On the small ribosomal subunit protein uS17, the nanobody studied here covers a patch of β-strands, an adjoining loop and the C-terminal tail. The surface mixes exposed backbone and a few aliphatic side chains with scattered lysines and acidic residues. All structures and outcomes described here come from computation, and no affinity has been measured.

Target sequence: MSNIGIDVKAPENVCEDPNCPFHGTLSVRGQIFEGIVTSDKGHDTIVIKREVTGYISKYERYEKRTTSLVAHNPACIKAKVGDTVKVMECRPISKTKSFVVIEKTENLE

Starting nanobody: QLQLVESGGGLVQAGGSMRLSCAASRNIERYLMGWHRQAPGKQRELVAKIIYENTDYADSVKGRFTISRDNTKNTVYLQMNSLKVEDTAVYYCAAQDINTRQYYWGQGTQVTVSS

Backbone model:
């Protein structure tokens, strides 16, 4: 079991990132979100960009919007564009970054 | 359903160049697009992938291959330069829907690099 209280595979490498949920002091909570990394250009940061459909029941209509989840990318994980990742909510690391990657899966199929 | 059709494969001399194309049956803007290859007796391996303007490459092709896309033509390209005999394989176009994560594959195109 991982030291973050979630049944995920802990990274093999150890990092010194204080914002790592495994090797630092960052606590995680809430739901696990899954998605595909669409950008890894930021420093220790990845973006998951999703088009979601919001249903407005009063008018029985759908509204499409693009949502972005900006997540901290610990050095021991180093998720890249195209990886499937799981992220969890954490305290704000920065103004726009309040999620952290807890697991990646390289989908090469 | 998304259909993918590869073209542009064939025979090429080592050191040469070749461009593969993958035509999609619908808009590909929100798909993770990629090229995979399978050499005889080997497992299929990822060559390159692209989502929006972000790309990633296998180490064995980095600097020699370039993936690109033209969303107005629903087409993904693989420009292969400085080809080596070990690049010989069937090349497959692949797409993954970023919301549903469902995969779609083309039928493949043969690339043969002779020395």

Residues are numbered sequentially along each chain, without an antibody numbering scheme. At the outset, the binder's CDR2 lies against target T38, V81 and G82, its CDR1 reaches target E51, and its CDR3 meets target E34 and I36. Each step makes substitutions in the template, the best design up to that point.

## Step 1: R101N

R101N, in CDR3, leaves computed binding about where it was. The arginine forms a salt bridge with target E34, whereas the shorter, neutral asparagine only grazes target I36. That ion pair therefore seems to contribute little on balance, and the starting design remains the template.

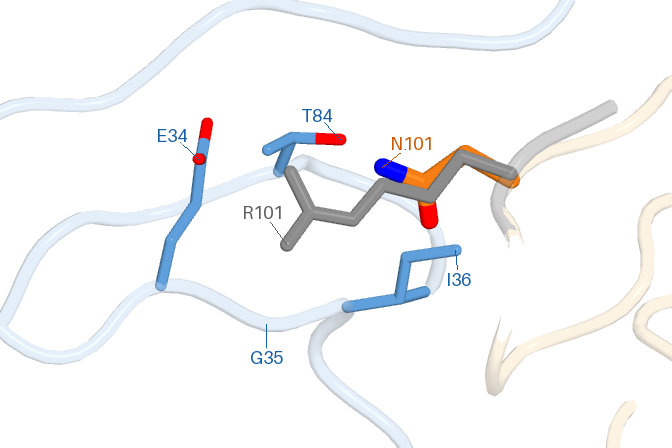
R101N near target E34 and I36, with the old side chain gray, the new one orange and target residues blue. The close-ups each come from a single predicted structure, whose polar contacts are dashed; the discussion ignores those that don't recur across predictions.

## Step 2: R101K and Y103K

With R101K and Y103K together in CDR3, computed binding goes up. Binder K101 exchanges the salt bridge to target E34 for a hydrogen bond and packing with target T84. Position 103 loses its faint contact with the tail, and binder I51 gains packing on target I36. Neither substitution is isolated, and both enter the template.

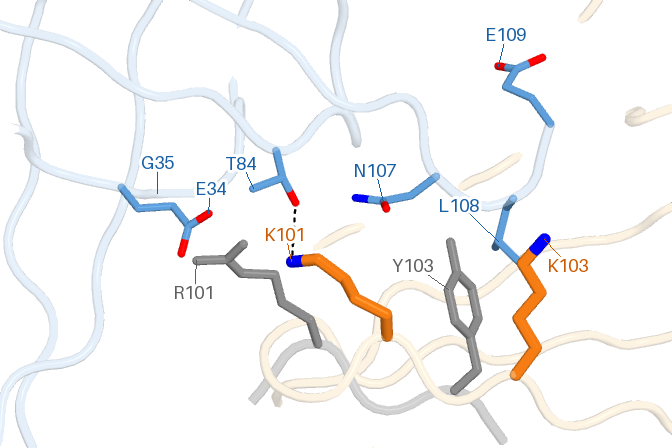
R101K and Y103K with target E34, T84 and N107 to E109.

## Step 3: R30H, K49R and K101S

R30H, K49R and K101S, one in each CDR, raise computed binding and are all carried forward. Binder R49 keeps the hydrogen bond to the backbone of target V81, adds the backbone of G82, and pairs with target D83 instead of E109. A guanidinium group is well suited to engaging carbonyls and a carboxylate at once.

Binder H30 holds target E51 by a hydrogen bond in place of a salt bridge, while S101 lets go of target T84. The pose shifts, bringing binder Q96 onto target I36 and taking binder L32 off the tail. This step alone cannot apportion the gain.

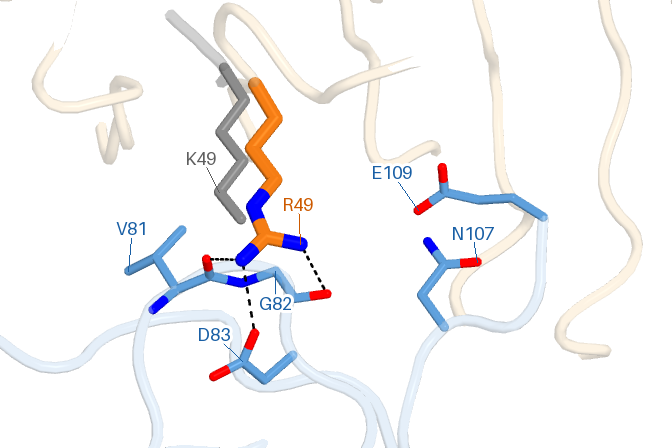
K49R beside target V81, G82, D83 and E109.

## Step 4: R49K

Computed binding drops sharply when R49K alone restores the CDR2 lysine. The amine still bonds to the backbone of target V81, but the contacts with target G82 and D83 disappear. In this template, arginine's broader hold on the loop appears important, and it stays.

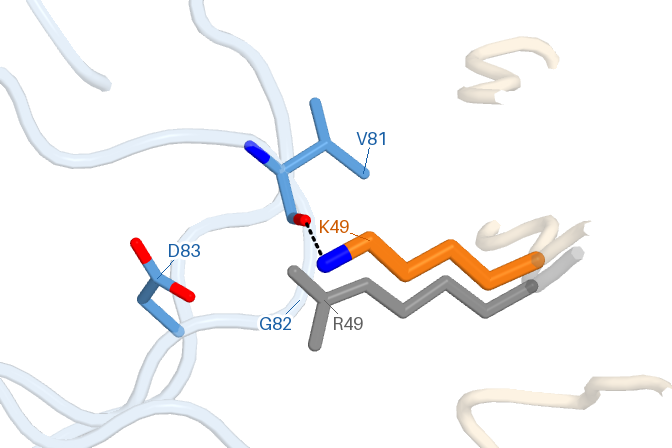
R49K against target V81, G82 and D83.

## Step 5: H30Y, R49K and I51L

Combining H30Y in CDR1 with R49K and I51L in CDR2 sends computed binding far down. The tyrosine loses target E51, and the leucine packs on target V81 and G82 where isoleucine met T38. Here the lysine retains the salt bridge to target D83 but misses the V81 backbone. That ion pair is evidently not enough to sustain this combination, and the template stands.

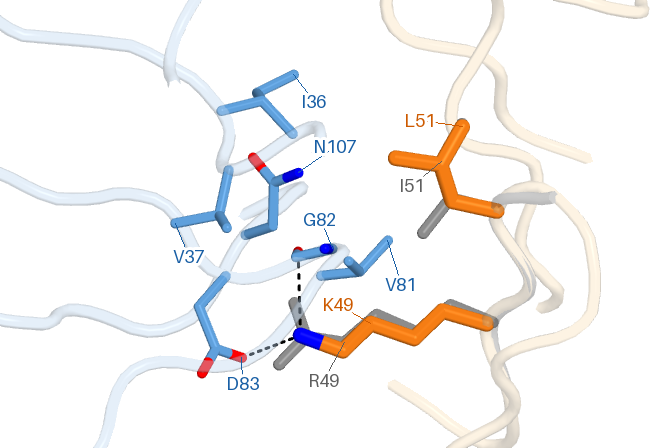
R49K and I51L near target V81, G82 and D83, with the old binder laid onto the new pose.

## Step 6: N54G

N54G, in CDR2, increases computed binding and joins the template. The asparagine hydrogen-bonds to target K41 and the T38 backbone, and packs against target S39 and V81. Glycine gives up nearly all of this, so local contacts do not explain the gain.

The pose shifts, however: binder L32 settles on target N107 and L108, and binder H36 also packs against that leucine. Removing the side chain, or freeing the backbone, may let the nanobody sit better against the tail.

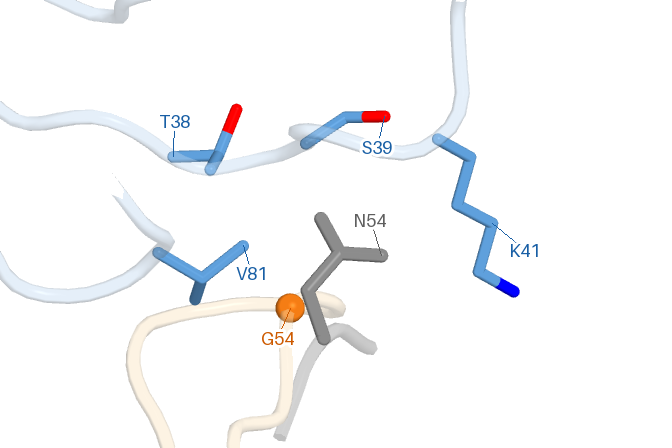
N54G with target T38, S39, K41 and V81.

## Step 7: S101R

Returning arginine to CDR3 through S101R makes little difference to computed binding. Serine has no lasting partner, while arginine hydrogen-bonds to target N107. Binder Q96 loses its own bond to that residue, so one contact may simply replace another. The template keeps serine.

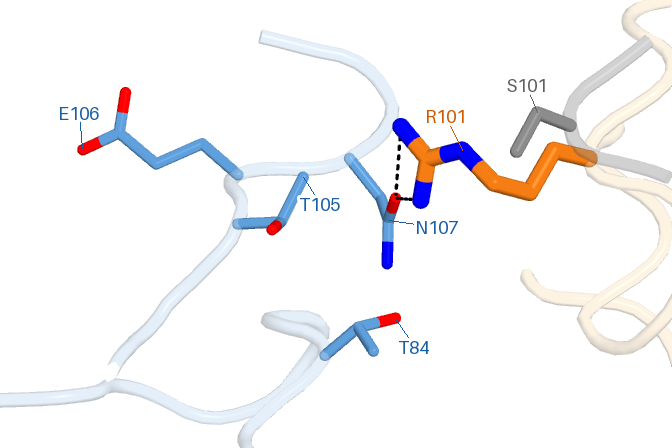
S101R near target T84 and N107.

## Step 8: R49H, Y52E and A95V

R49H and Y52E in CDR2, with A95V in CDR3, lower computed binding greatly and are set aside. Histidine keeps the backbone bond to target V81 but loses target G82, D83 and N107. Binder E52 gains a salt bridge to target K49 as binder E53 loses its own, and position 95 still only skims target L108. The shortened side chain at 49 is a plausible cause, though it is not tested alone.

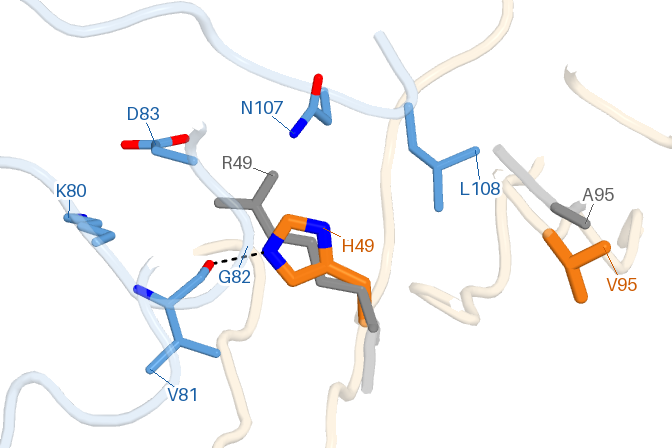
R49H and A95V with target V81, D83, N107 and L108.

## Step 9: E53R, G54K and T55V

After the adjacent CDR2 substitutions E53R, G54K and T55V, computed binding falls steeply. The variant has no reliable placement, so its contacts are unknown. In the template, which is retained, binder E53 pairs with target K49, while G54 and T55 hardly reach the surface. New positive charges near target lysines could be repelled, and losing the glycine could add strain.

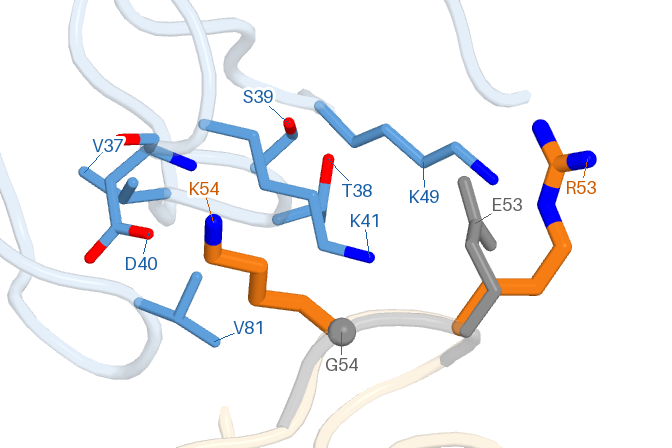
G54K and E53R near target T38, K41 and K49, with the variant laid onto the template's pose.

## Step 10: H30R

Computed binding holds steady with H30R in CDR1. By now the histidine has no persistent contact, and arginine restores the salt bridge to target E51. An exposed ion pair often barely repays the cost of shedding water, which may be the case here. Histidine stays.

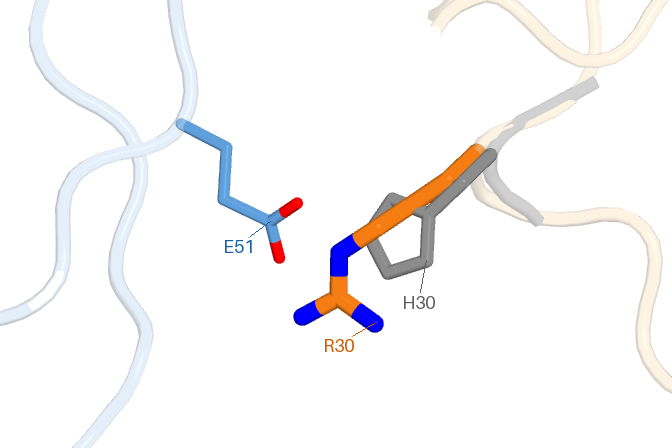
H30R and target E51.

## Step 11: T55Y

T55Y, in CDR2, brings computed binding down and is not kept. Threonine and tyrosine both merely brush target V81, so the contacts leave the loss unexplained.

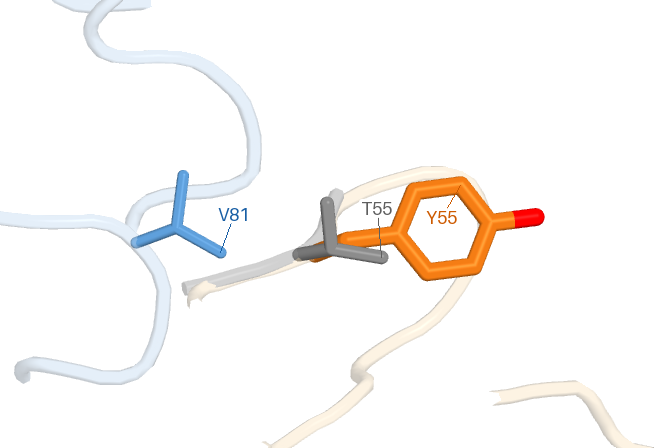
T55Y beside target V81.

## Step 12: L32G, G54N and N99R

L32G, G54N and N99R, spread across the CDRs, produce a large decline in computed binding. No dependable pose emerges, and the template is unchanged. L32G removes the side chain that rests on target G82, N107 and L108, while G54N reverses step 6. Either could be costly, and a contribution from N99R, near target E51, cannot be excluded.

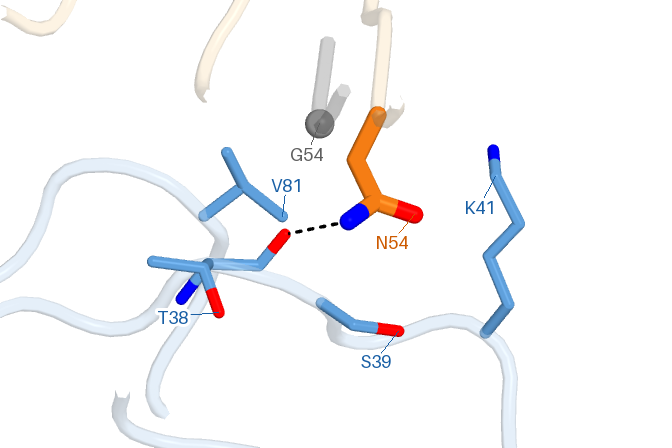
G54N with target T38, S39, K41 and V81.

## Step 13: L32H

On its own, L32H in CDR1 takes computed binding down a long way. Leucine spans target G82 in the loop and N107 and L108 in the tail, whereas the histidine variant cannot be placed with confidence. A flat, polar ring is probably a poor replacement for an aliphatic group in this space. Leucine is retained.

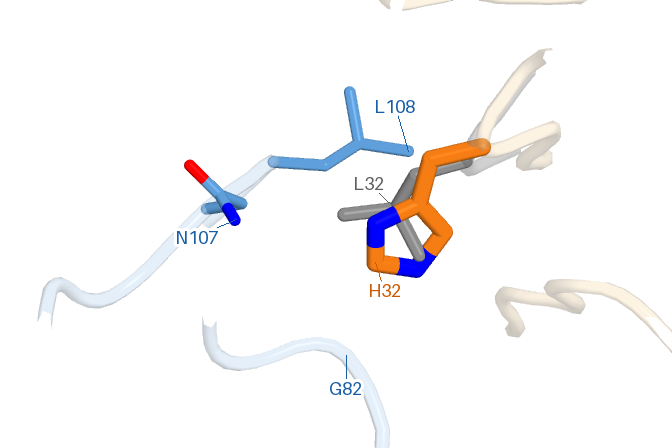
L32H among target G82, N107 and L108.

## Step 14: R49K and E53D

The conservative CDR2 pair R49K and E53D leaves computed binding essentially level. Binder K49 releases target V81, G82 and D83, but keeps a bond to the target's N107 backbone and pairs with its E109. The shorter binder D53 no longer reaches target K49.

The contrast with step 4 suggests that lysine's cost depends on its setting, with the tail perhaps offering an alternative anchor here. The template keeps R49 and E53.

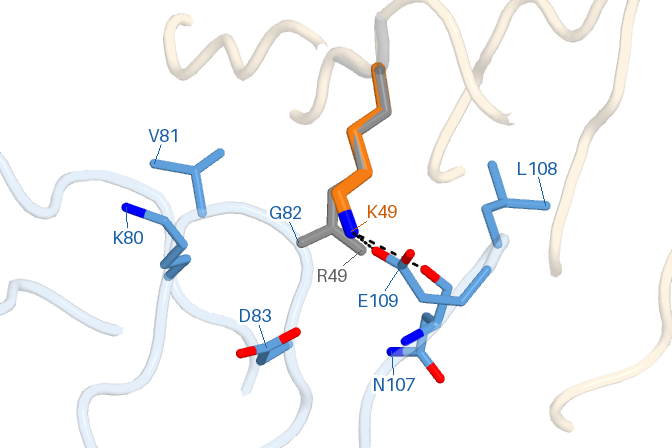
R49K with target V81, D83, N107 and E109.

## Step 15: L32Y and G54S

Computed binding goes down markedly with L32Y in CDR1 and G54S in CDR2, and neither is adopted. The pose is too uncertain to assign new contacts. Tyrosine may be too large for leucine's place between target G82 and the tail, and serine may restrict the backbone at 54, but their effects cannot be separated.

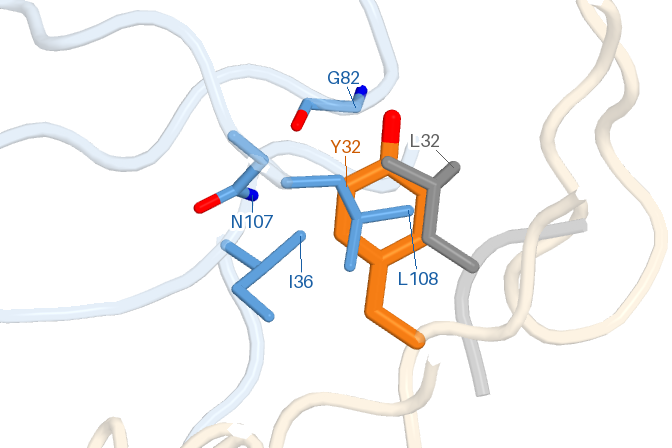
L32Y near target I36, G82, N107 and L108.

## Step 16: E53F, D56E and I98F

E53F and D56E in CDR2, together with I98F in CDR3, cut computed binding severely. The variant finds no trustworthy pose. In the template, binder E53 and D56 pair with target K49 and K80 respectively, and binder I98 lies on target I36. The substitutions remove a charge, lengthen an acidic side chain and enlarge a hydrophobic one. Which matters most is unclear, and none is kept.

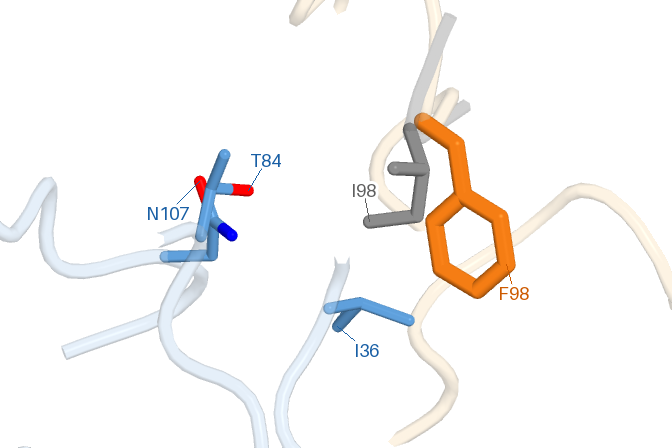
I98F near target I36, T84 and N107, with the variant laid onto the template's pose.

## Step 17: R49N, Y52R and Q96H

With R49N and Y52R in CDR2 and Q96H in CDR3, computed binding is far lower, so the template stands. Without a reliable pose, only the old contacts offer clues. Asparagine lacks the charge to pair with target D83, arginine at 52 would face the like-charged target K49, and histidine may not reproduce glutamine's hydrogen bonds to target N107 and L108.

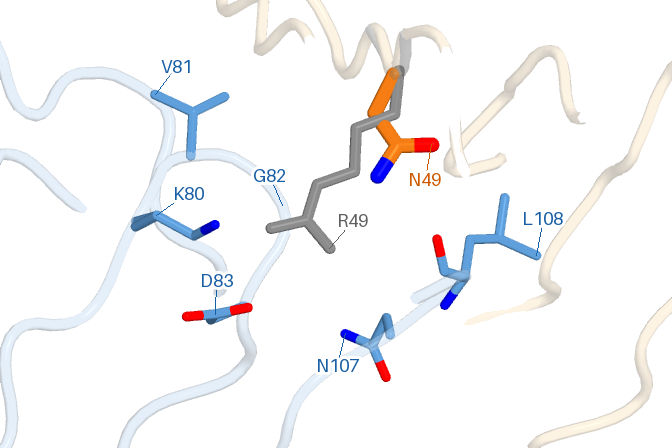
R49N near target V81, G82 and D83, with the variant laid onto the template's pose.

## Step 18: A95H

A95H, in CDR3, has no appreciable effect on computed binding. Both side chains make only glancing contact with target L108, suggesting a position that tolerates bulk without profiting from it. Alanine remains.

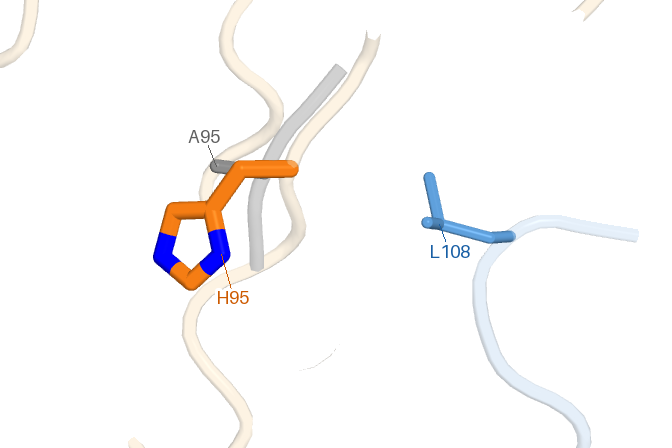
A95H beside target L108.

## Step 19: R49K, E53D and G54N

R49K, E53D and G54N, all in CDR2, drive computed binding far down and are not carried forward. Binder K49 holds only target V81, and binder D53 has no stable partner. Binder N54 recovers its contacts with target T38, S39 and V81, while binder L32, I51 and A94 lose packing on target N107, I36 and L108 respectively.

Only G54N distinguishes this variant from that of step 14, so it accounts for the drop in this background. Asparagine seems to secure local contacts at the expense of the wider fit.

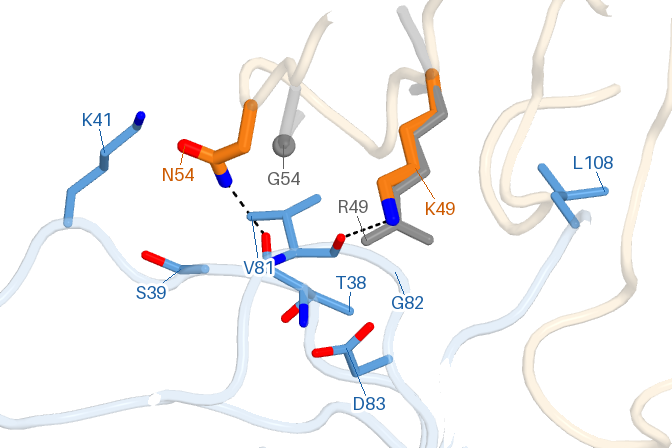
R49K and G54N with target T38, S39, V81 and D83.

## The resulting design and its target

The best design overall is the template formed in step 6, carrying R30H, K49R, N54G, R101S and Y103K. Its computed binding is far above that of the start, and its interface is predicted with moderate confidence.

Final nanobody: QLQLVESGGGLVQAGGSMRLSCAASRNIEHYLMGWHRQAPGKQRELVARIIYEGTDYADSVKGRFTISRDNTKNTVYLQMNSLKVEDTAVYYCAAQDINTSQKYWGQGTQVTVSS

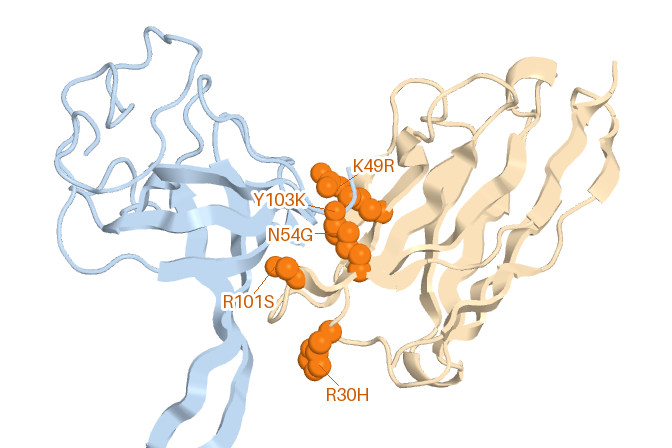
The whole final complex, with the target pale blue, the binder pale orange and side chains that differ from the start as orange spheres.

The predictions favor a binder that holds the target's V81 to D83 segment and its tail together. Arginine at binder position 49 does this through backbone hydrogen bonds and a salt bridge, and leucine at 32 does it through packing. Glycine at 54 appears to permit that seating. Around these, binder H36, A94 and Q96 meet the tail, aliphatic I51 and I98 cover target I36, and binder Y52, E53 and D56 meet the target lysines K49 and K80, although none of these supporting positions is tested alone.

The same predictions argue against histidine at binder position 32, asparagine at 54 and tyrosine at 55. Lysine at 49 is tolerated only in a variant with G54 and D53. Shorter residues at 49, other replacements at 32 and positive charges at 52 to 54 fare poorly, though only combinations test them. Added polar contacts from positions 30 and 101 bring little, so the favored course is to preserve the fit across loop and tail before seeking bonds at the rim.